A nanobody against an Enterococcus DUF2187 domain-containing protein

The starting design is a nanobody that sits mainly on the strands of a DUF2187 domain-containing protein from Enterococcus, touching it with its CDR loops and part of its framework.

Target sequence: MASTYGFKSPQPSSLGERFSIGQEVFFEYNQETQLGIVKNKLNNSAIVKIIKSETEDLIDFTTVISYGDLVEPIM

Starting binder sequence: QVQLVETGGGLVQPGGSLRLSCTASGFTFSDFYMRWVRQAPGKGLEWLSGISEGGSVKTYADSVKGRFTISRDNAKNTLYLQMNSLQPDDTAVYFCAALYFSGSRSIRDHRIKYYWGQGTQVTVSS

Predicted starting complex, target first:
Amino acid sequence: MASTYGFKSPQPSSLGERFSIGQEVFFEYNQETQLGIVKNKLNNSAIVKIIKSETEDLIDFTTVISYGDLVEPIM
Amino acid sequence: QVQLVETGGGLVQPGGSLRLSCTASGFTFSDFYMRWVRQAPGKGLEWLSGISEGGSVKTYADSVKGRFTISRDNAKNTLYLQMNSLQPDDTAVYFCAALYFSGSRSIRDHRIKYYWGQGTQVTVSS
């Protein structure tokens, strides 16, 4: 039985295609809801900058958040 | 009935200036974080600037910092964007947008409110 060759691994969903550079996103960081913008896109995550936070020291902080943990604002 | 109505868009030459206004009704304006977002033809939404509920904290995207100034007048329920040194790449529909948090740690909290205006066209061309 040699049919195990050619197994195709599941591909990640195209979650990153939903997001654009400069787009607003919500995410959890430091146990709070943050509003940020997408600065760059990686394979499975985005580099985001915080633009509104209840913790003012976090404004302008940059971090990496998985696409599955980003929420787009409703329009 | 909630409304956000943008005005002040139009055609301007490169290097010119425009002042956008956004008048709000149907909600307590001073409780909302306000921001300007634009959409250039064929592009996604780009956040430009935001201003805290009381007006004390203002933030800007790198692309507009130094050229654009956000302000608000809570007594008049009005948000402003002063745009200077406009270039053709600033051509877009400009939206006024409001956001309310009700003090939750979870982004799935249904008390987050989002309001958007209809947009106003800004065209920068010779």

Residues are numbered sequentially along each chain, not by an antibody scheme. The binder's CDR3 gathers around target F26 and T33, while framework W47 rests on target E24, I37 and I51. Binder R35, E53 and D62 form salt bridges with target E24, K52 and K39, respectively. All structures and binding outcomes here are computational predictions, and none has been measured. Each variant is compared with its parent, the best design so far.

What does G103->S do in CDR3? It is predicted to impair binding, so the parent stays. Glycine and serine both only graze target E54, and the contacts do not explain the loss.

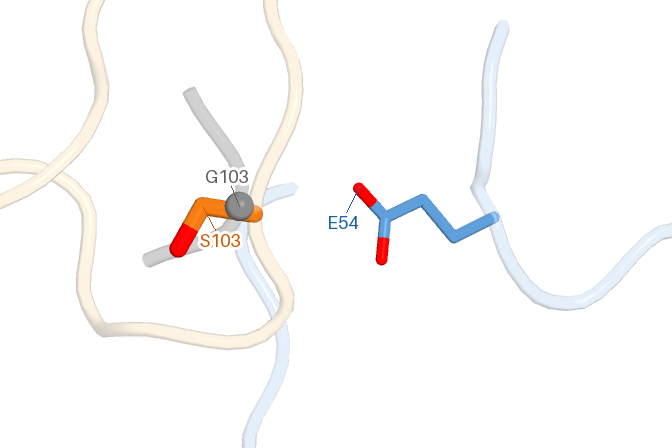
G103->S beside target E54, with the old side chain gray, the new one orange and target residues blue. In every panel, a dashed line is a polar contact in that particular model; some don't hold up in repeat predictions, and the text doesn't count them.

How does the CDR3 pair L99->N/R105->N fare? It is expected to reduce affinity and is dropped. Binder L99 lies against target F26, whereas asparagine only brushes F26 and L35. Position 105 keeps its backbone hydrogen bond to target T33. Binder H110 and R111 gain packing on F26, while L45 leaves target M75. A polar amide may be a poor partner for the F26 ring, but neither mutation is tested alone.

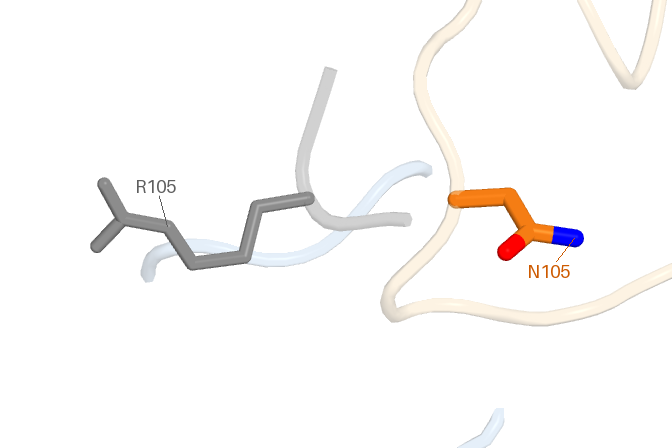
R105->N, with the parent laid onto the variant's pose and no target residue near enough to draw.

What happens when I112->G removes a CDR3 side chain? The mutation is predicted to improve binding and is carried forward. Neither residue keeps a steady hold on the target, but binder F101 gains packing against target Q34, S53 and E54. The benefit may be indirect, with glycine letting the loop settle differently.

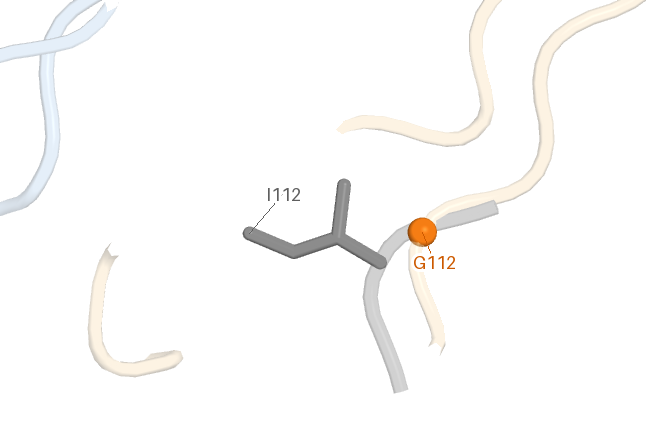
I112->G, with no target residue close enough to show.

Does Y114->Q, further along CDR3, make a difference? It is expected to enhance affinity and joins the parent. Tyrosine presses against target F26, P73 and I74, while glutamine only skims F26 and P73. Binder F101 also loses its packing on F26. These losses do not explain the gain, though a slimmer side chain may be easier to accommodate here.

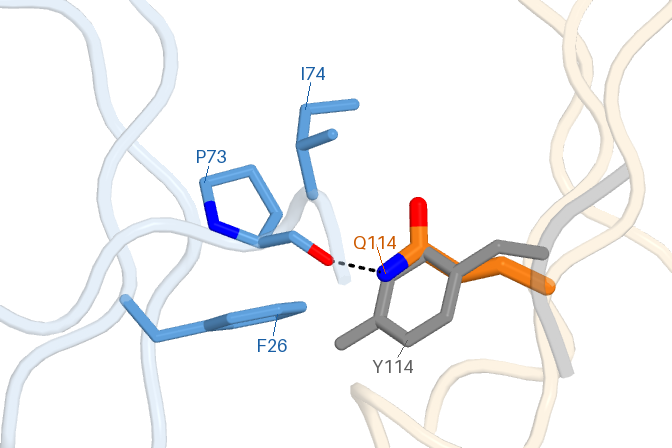
Y114->Q with target F26, P73 and I74.

What follows from putting rings into CDR3 with L99->H/S102->Y? Predicted binding is severely impaired, and the parent is retained. Histidine still rests on target F26, and tyrosine, like serine, only grazes target E54. Binder F101 gains packing on target L35, but G103 loses its backbone hydrogen bond with target T33. The rings may displace the loop, although their effects cannot be separated.

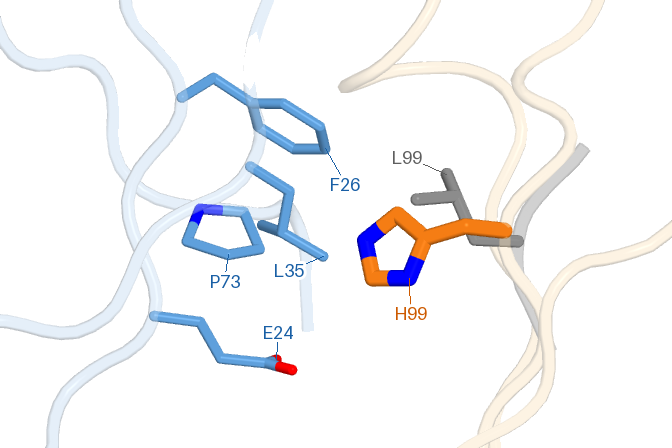
L99->H among target E24, F26, L35 and P73.

And S102->T/R108->E, in the same loop? This pair is predicted to improve binding, and both mutations are kept. Their own contacts are light: T102 brushes target E54 much as serine does, and E108 just reaches target V71, where arginine has no lasting contact. Between them, binder S104 takes over backbone hydrogen bonding to target T33 from R105, which now lies against target Q31. Binder G103 loses a hydrogen bond to E54. The rearranged loop may account for the gain, but neither mutation can be credited alone.

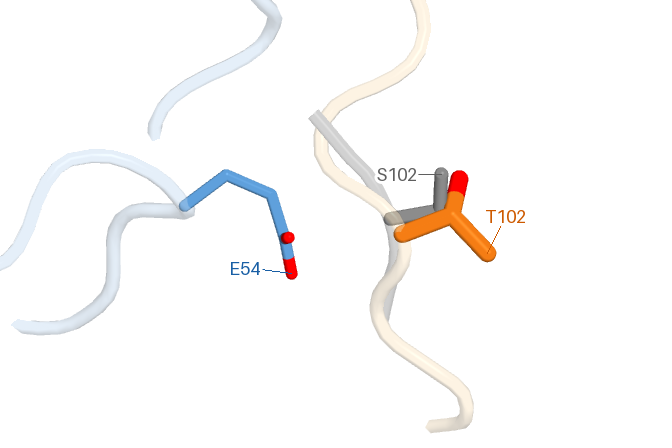
S102->T next to target E54.

What if R35->Q takes a charge out of CDR1? Affinity is expected to be greatly reduced, so arginine stays. Its salt bridge with target E24 becomes a hydrogen bond from a neutral amide. Binder Q114 also loses a hydrogen bond to the backbone of target P73, and W116 comes off target I74. New contacts elsewhere, including binder L45 on target M75, do not compensate, which suggests that the charge pairing matters.

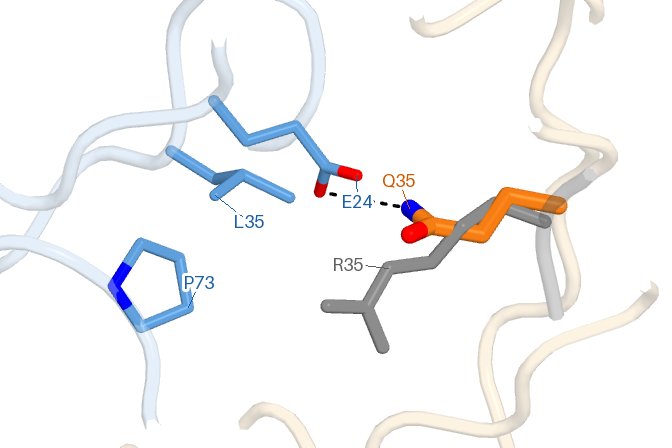
R35->Q with target E24, L35 and P73.

How does the design respond to a new CDR3 charge, T102->R? Predicted binding is essentially unchanged, and the parent keeps threonine. Arginine likewise only skims target E54, without forming a salt bridge, while backbone bonding to target T33 shifts from binder S104 back to R105. Placing opposite charges near each other does not ensure that they pair.

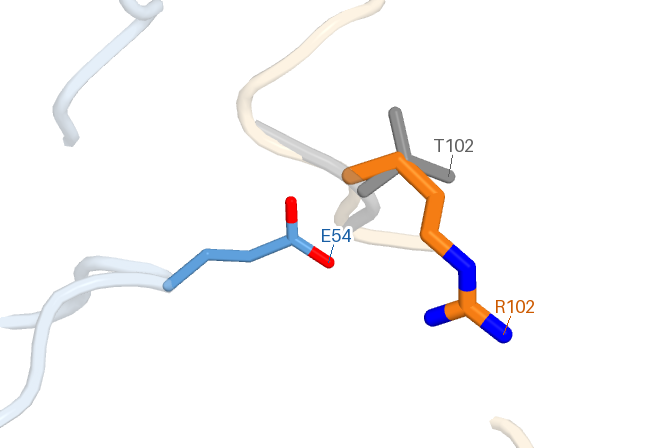
T102->R beside target E54.

What comes of enlarging a CDR3 ring with H110->W? It is expected to reduce affinity and is set aside. Both rings lie against target F26 and T33, but with tryptophan, binder I107 loses its packing on T33, R111 comes off F26, and S104 loses its bond to the T33 backbone. The larger ring probably crowds its neighbors.

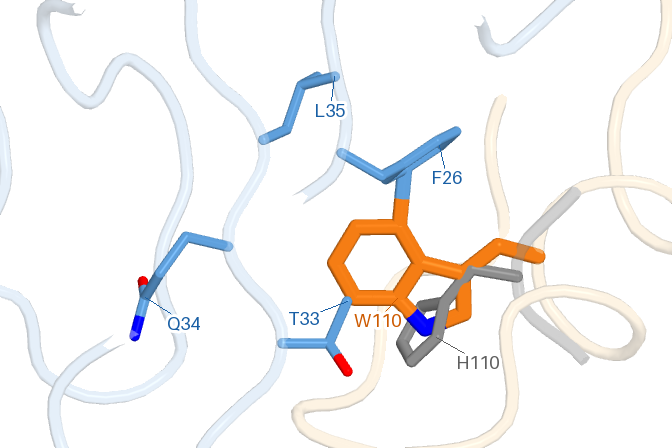
H110->W with target F26, T33, Q34 and L35.

What about L99->P near the start of CDR3? It is predicted to impair binding sharply, and leucine remains. The parent's leucine sits against target F26, but the variant cannot be placed reliably, so its contacts are unknown. Proline restricts the backbone and lacks an amide hydrogen, either of which might distort the base of the loop.

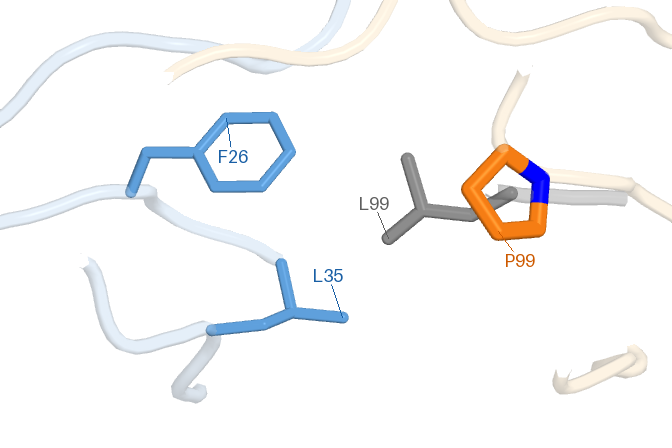
L99->P, with the variant laid onto the parent's pose beside target F26 and L35.

Where does Y33->L/R105->H, spanning CDR1 and CDR3, leave the design? Expected affinity is much reduced, and neither mutation is kept. Binder Y33 covers target L35 and K52, whereas leucine scarcely reaches L35. Histidine trades arginine's packing and hydrogen bond at target Q31 for a backbone hydrogen bond to target T33, and binder S104 loses its bond to the T33 backbone. Losing the broad tyrosine ring is a plausible cause, though this pair does not isolate it.

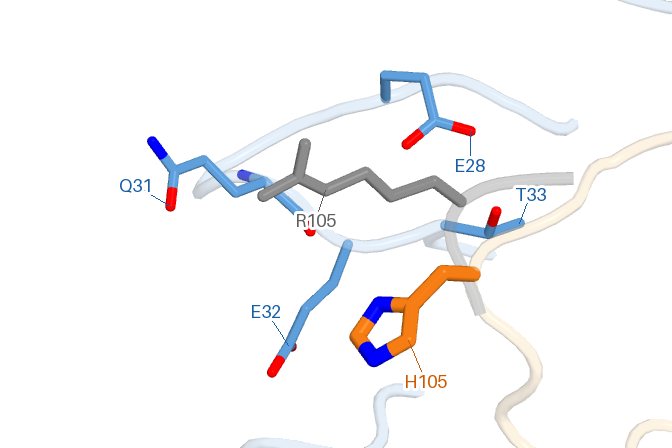
R105->H with target E28, Q31, E32 and T33.

What is the effect of I107->Q/E108->F at neighboring CDR3 positions? The variant is predicted to impair binding, so the parent stands. Binder I107 nestles among target F26, F27, E28, T33 and V71, while glutamine finds no stable contact. F108 sits more fully on V71 than glutamate does, but binder H110 leaves F26, and S104 and Q114 lose hydrogen bonds to the target backbone. The added ring apparently cannot replace what is lost around the isoleucine.

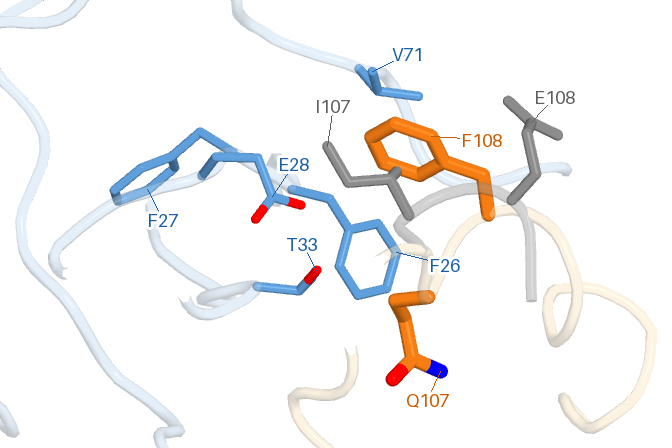
I107->Q/E108->F with target F26, F27, E28, T33 and V71.

How does CDR3 take F101->G? The mutation is expected to reduce affinity and is not adopted. Phenylalanine spreads across target Q34, K52, S53 and E54, while glycine retains only a faint touch on E54. Binder Y33 also loses packing on target L35, and S104 gives up its bonding to target T33. The ring seems to brace the loop by lying over the carbon portions of these polar residues.

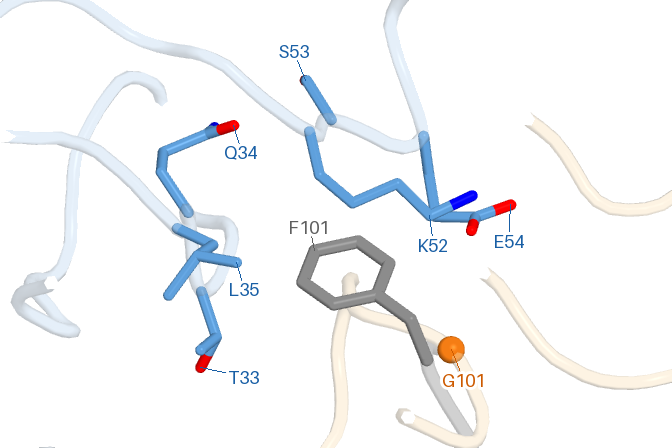
F101->G with target T33, Q34, L35, K52, S53 and E54.

Does R105->Y, on its own, shift the prediction? Expected affinity stays about level, and the parent keeps arginine. Tyrosine exchanges the contacts at target Q31 for a backbone hydrogen bond to target T33, while binder S104 loses its bonding to T33 and I107 its packing there. This resembles the exchange made by histidine, hinting that Y33->L is the costlier half of that earlier pair.

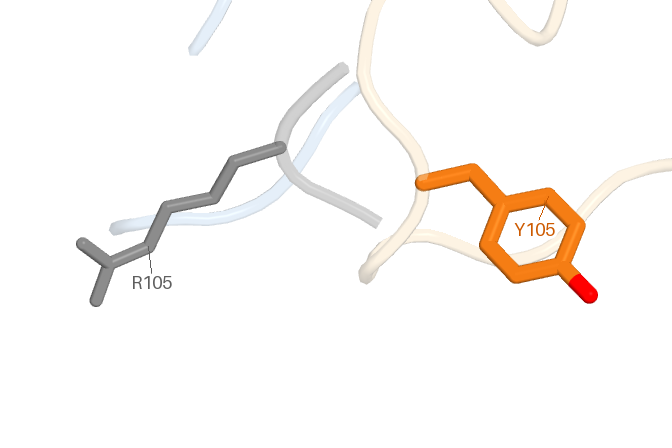
R105->Y, with the parent laid onto the variant's pose and no target residue within drawing range.

What does G103->S do in the present parent? This time predicted binding is about the same, and glycine is retained. Glycine's backbone bond with target T33 gives way to serine packing on target E54. Binder R105 gains a backbone bond to T33, while S104 and I107 lose contacts there and F101 leaves target Q34. The changes may offset one another, and the contrast with the starting design shows that a mutation's effect depends on its surroundings.

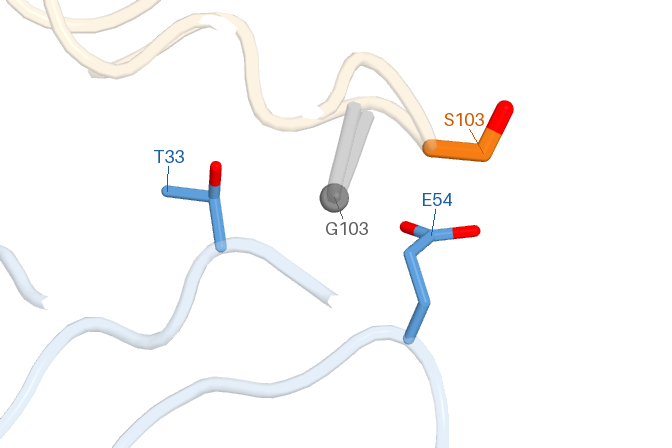
G103->S with target T33 and E54.

And if S106->I puts a hydrophobic side chain into CDR3? No appreciable change in affinity is expected, so serine stays. Serine lightly touches target E28 and T33, and isoleucine only brushes T33. The added bulk appears to find little surface to bury.

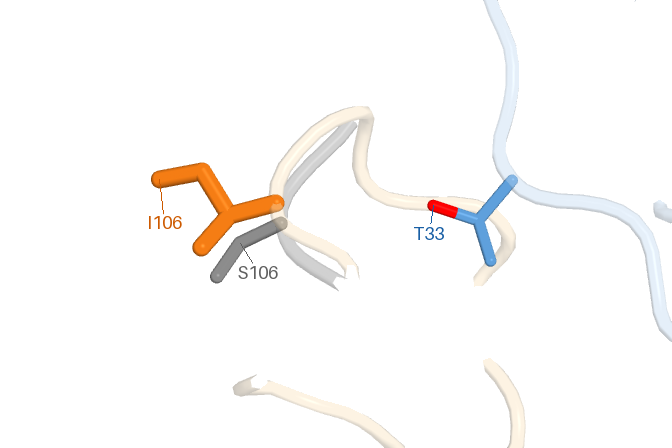
S106->I beside target T33.

The best design overall carries S102->T/R108->E/I112->G/Y114->Q. Together these mutations are predicted to improve binding greatly over the start, and the interface is modelled with confidence.

Final binder sequence: QVQLVETGGGLVQPGGSLRLSCTASGFTFSDFYMRWVRQAPGKGLEWLSGISEGGSVKTYADSVKGRFTISRDNAKNTLYLQMNSLQPDDTAVYFCAALYFTGSRSIEDHRGKQYWGQGTQVTVSS

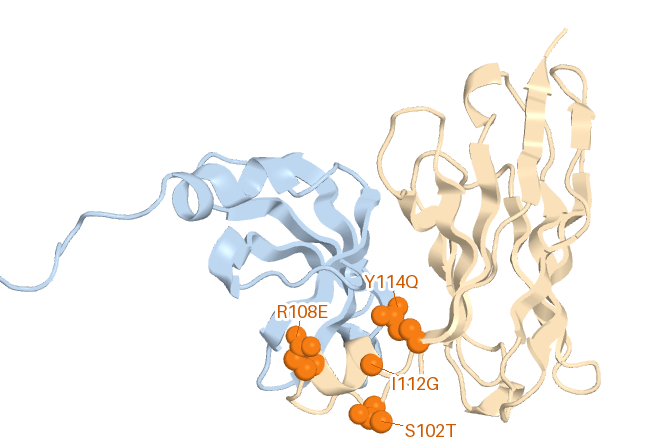
The final complex, with the target pale blue, the binder pale orange and side chains that differ from the start as orange spheres.

For this target, the predictions favor a positive side chain at binder position 35, paired with target E24, and close packing around target F26 from aliphatic L99 and I107 and the modest ring of H110. They favor an aromatic residue at binder 101 over target Q34 and K52 to E54, and probably another at 33 over target L35 and K52. The evidence for positions 33 and 107 comes only from paired mutations. Binder W47's packing and the salt bridges from E53 and D62 persist in the final model, but no variant tests them.

The predictions also favor a CDR3 whose backbone bonds with target T33, with glycine at 112, glutamine at 114 reaching the backbone of target P73, and T102 together with E108. Binder positions 102, 105 and 106 tolerate the single mutations tried. The changes to avoid are neutralizing R35, putting proline or probably a polar residue at 99, enlarging H110, and stripping the packing side chains from 33, 101 or 107.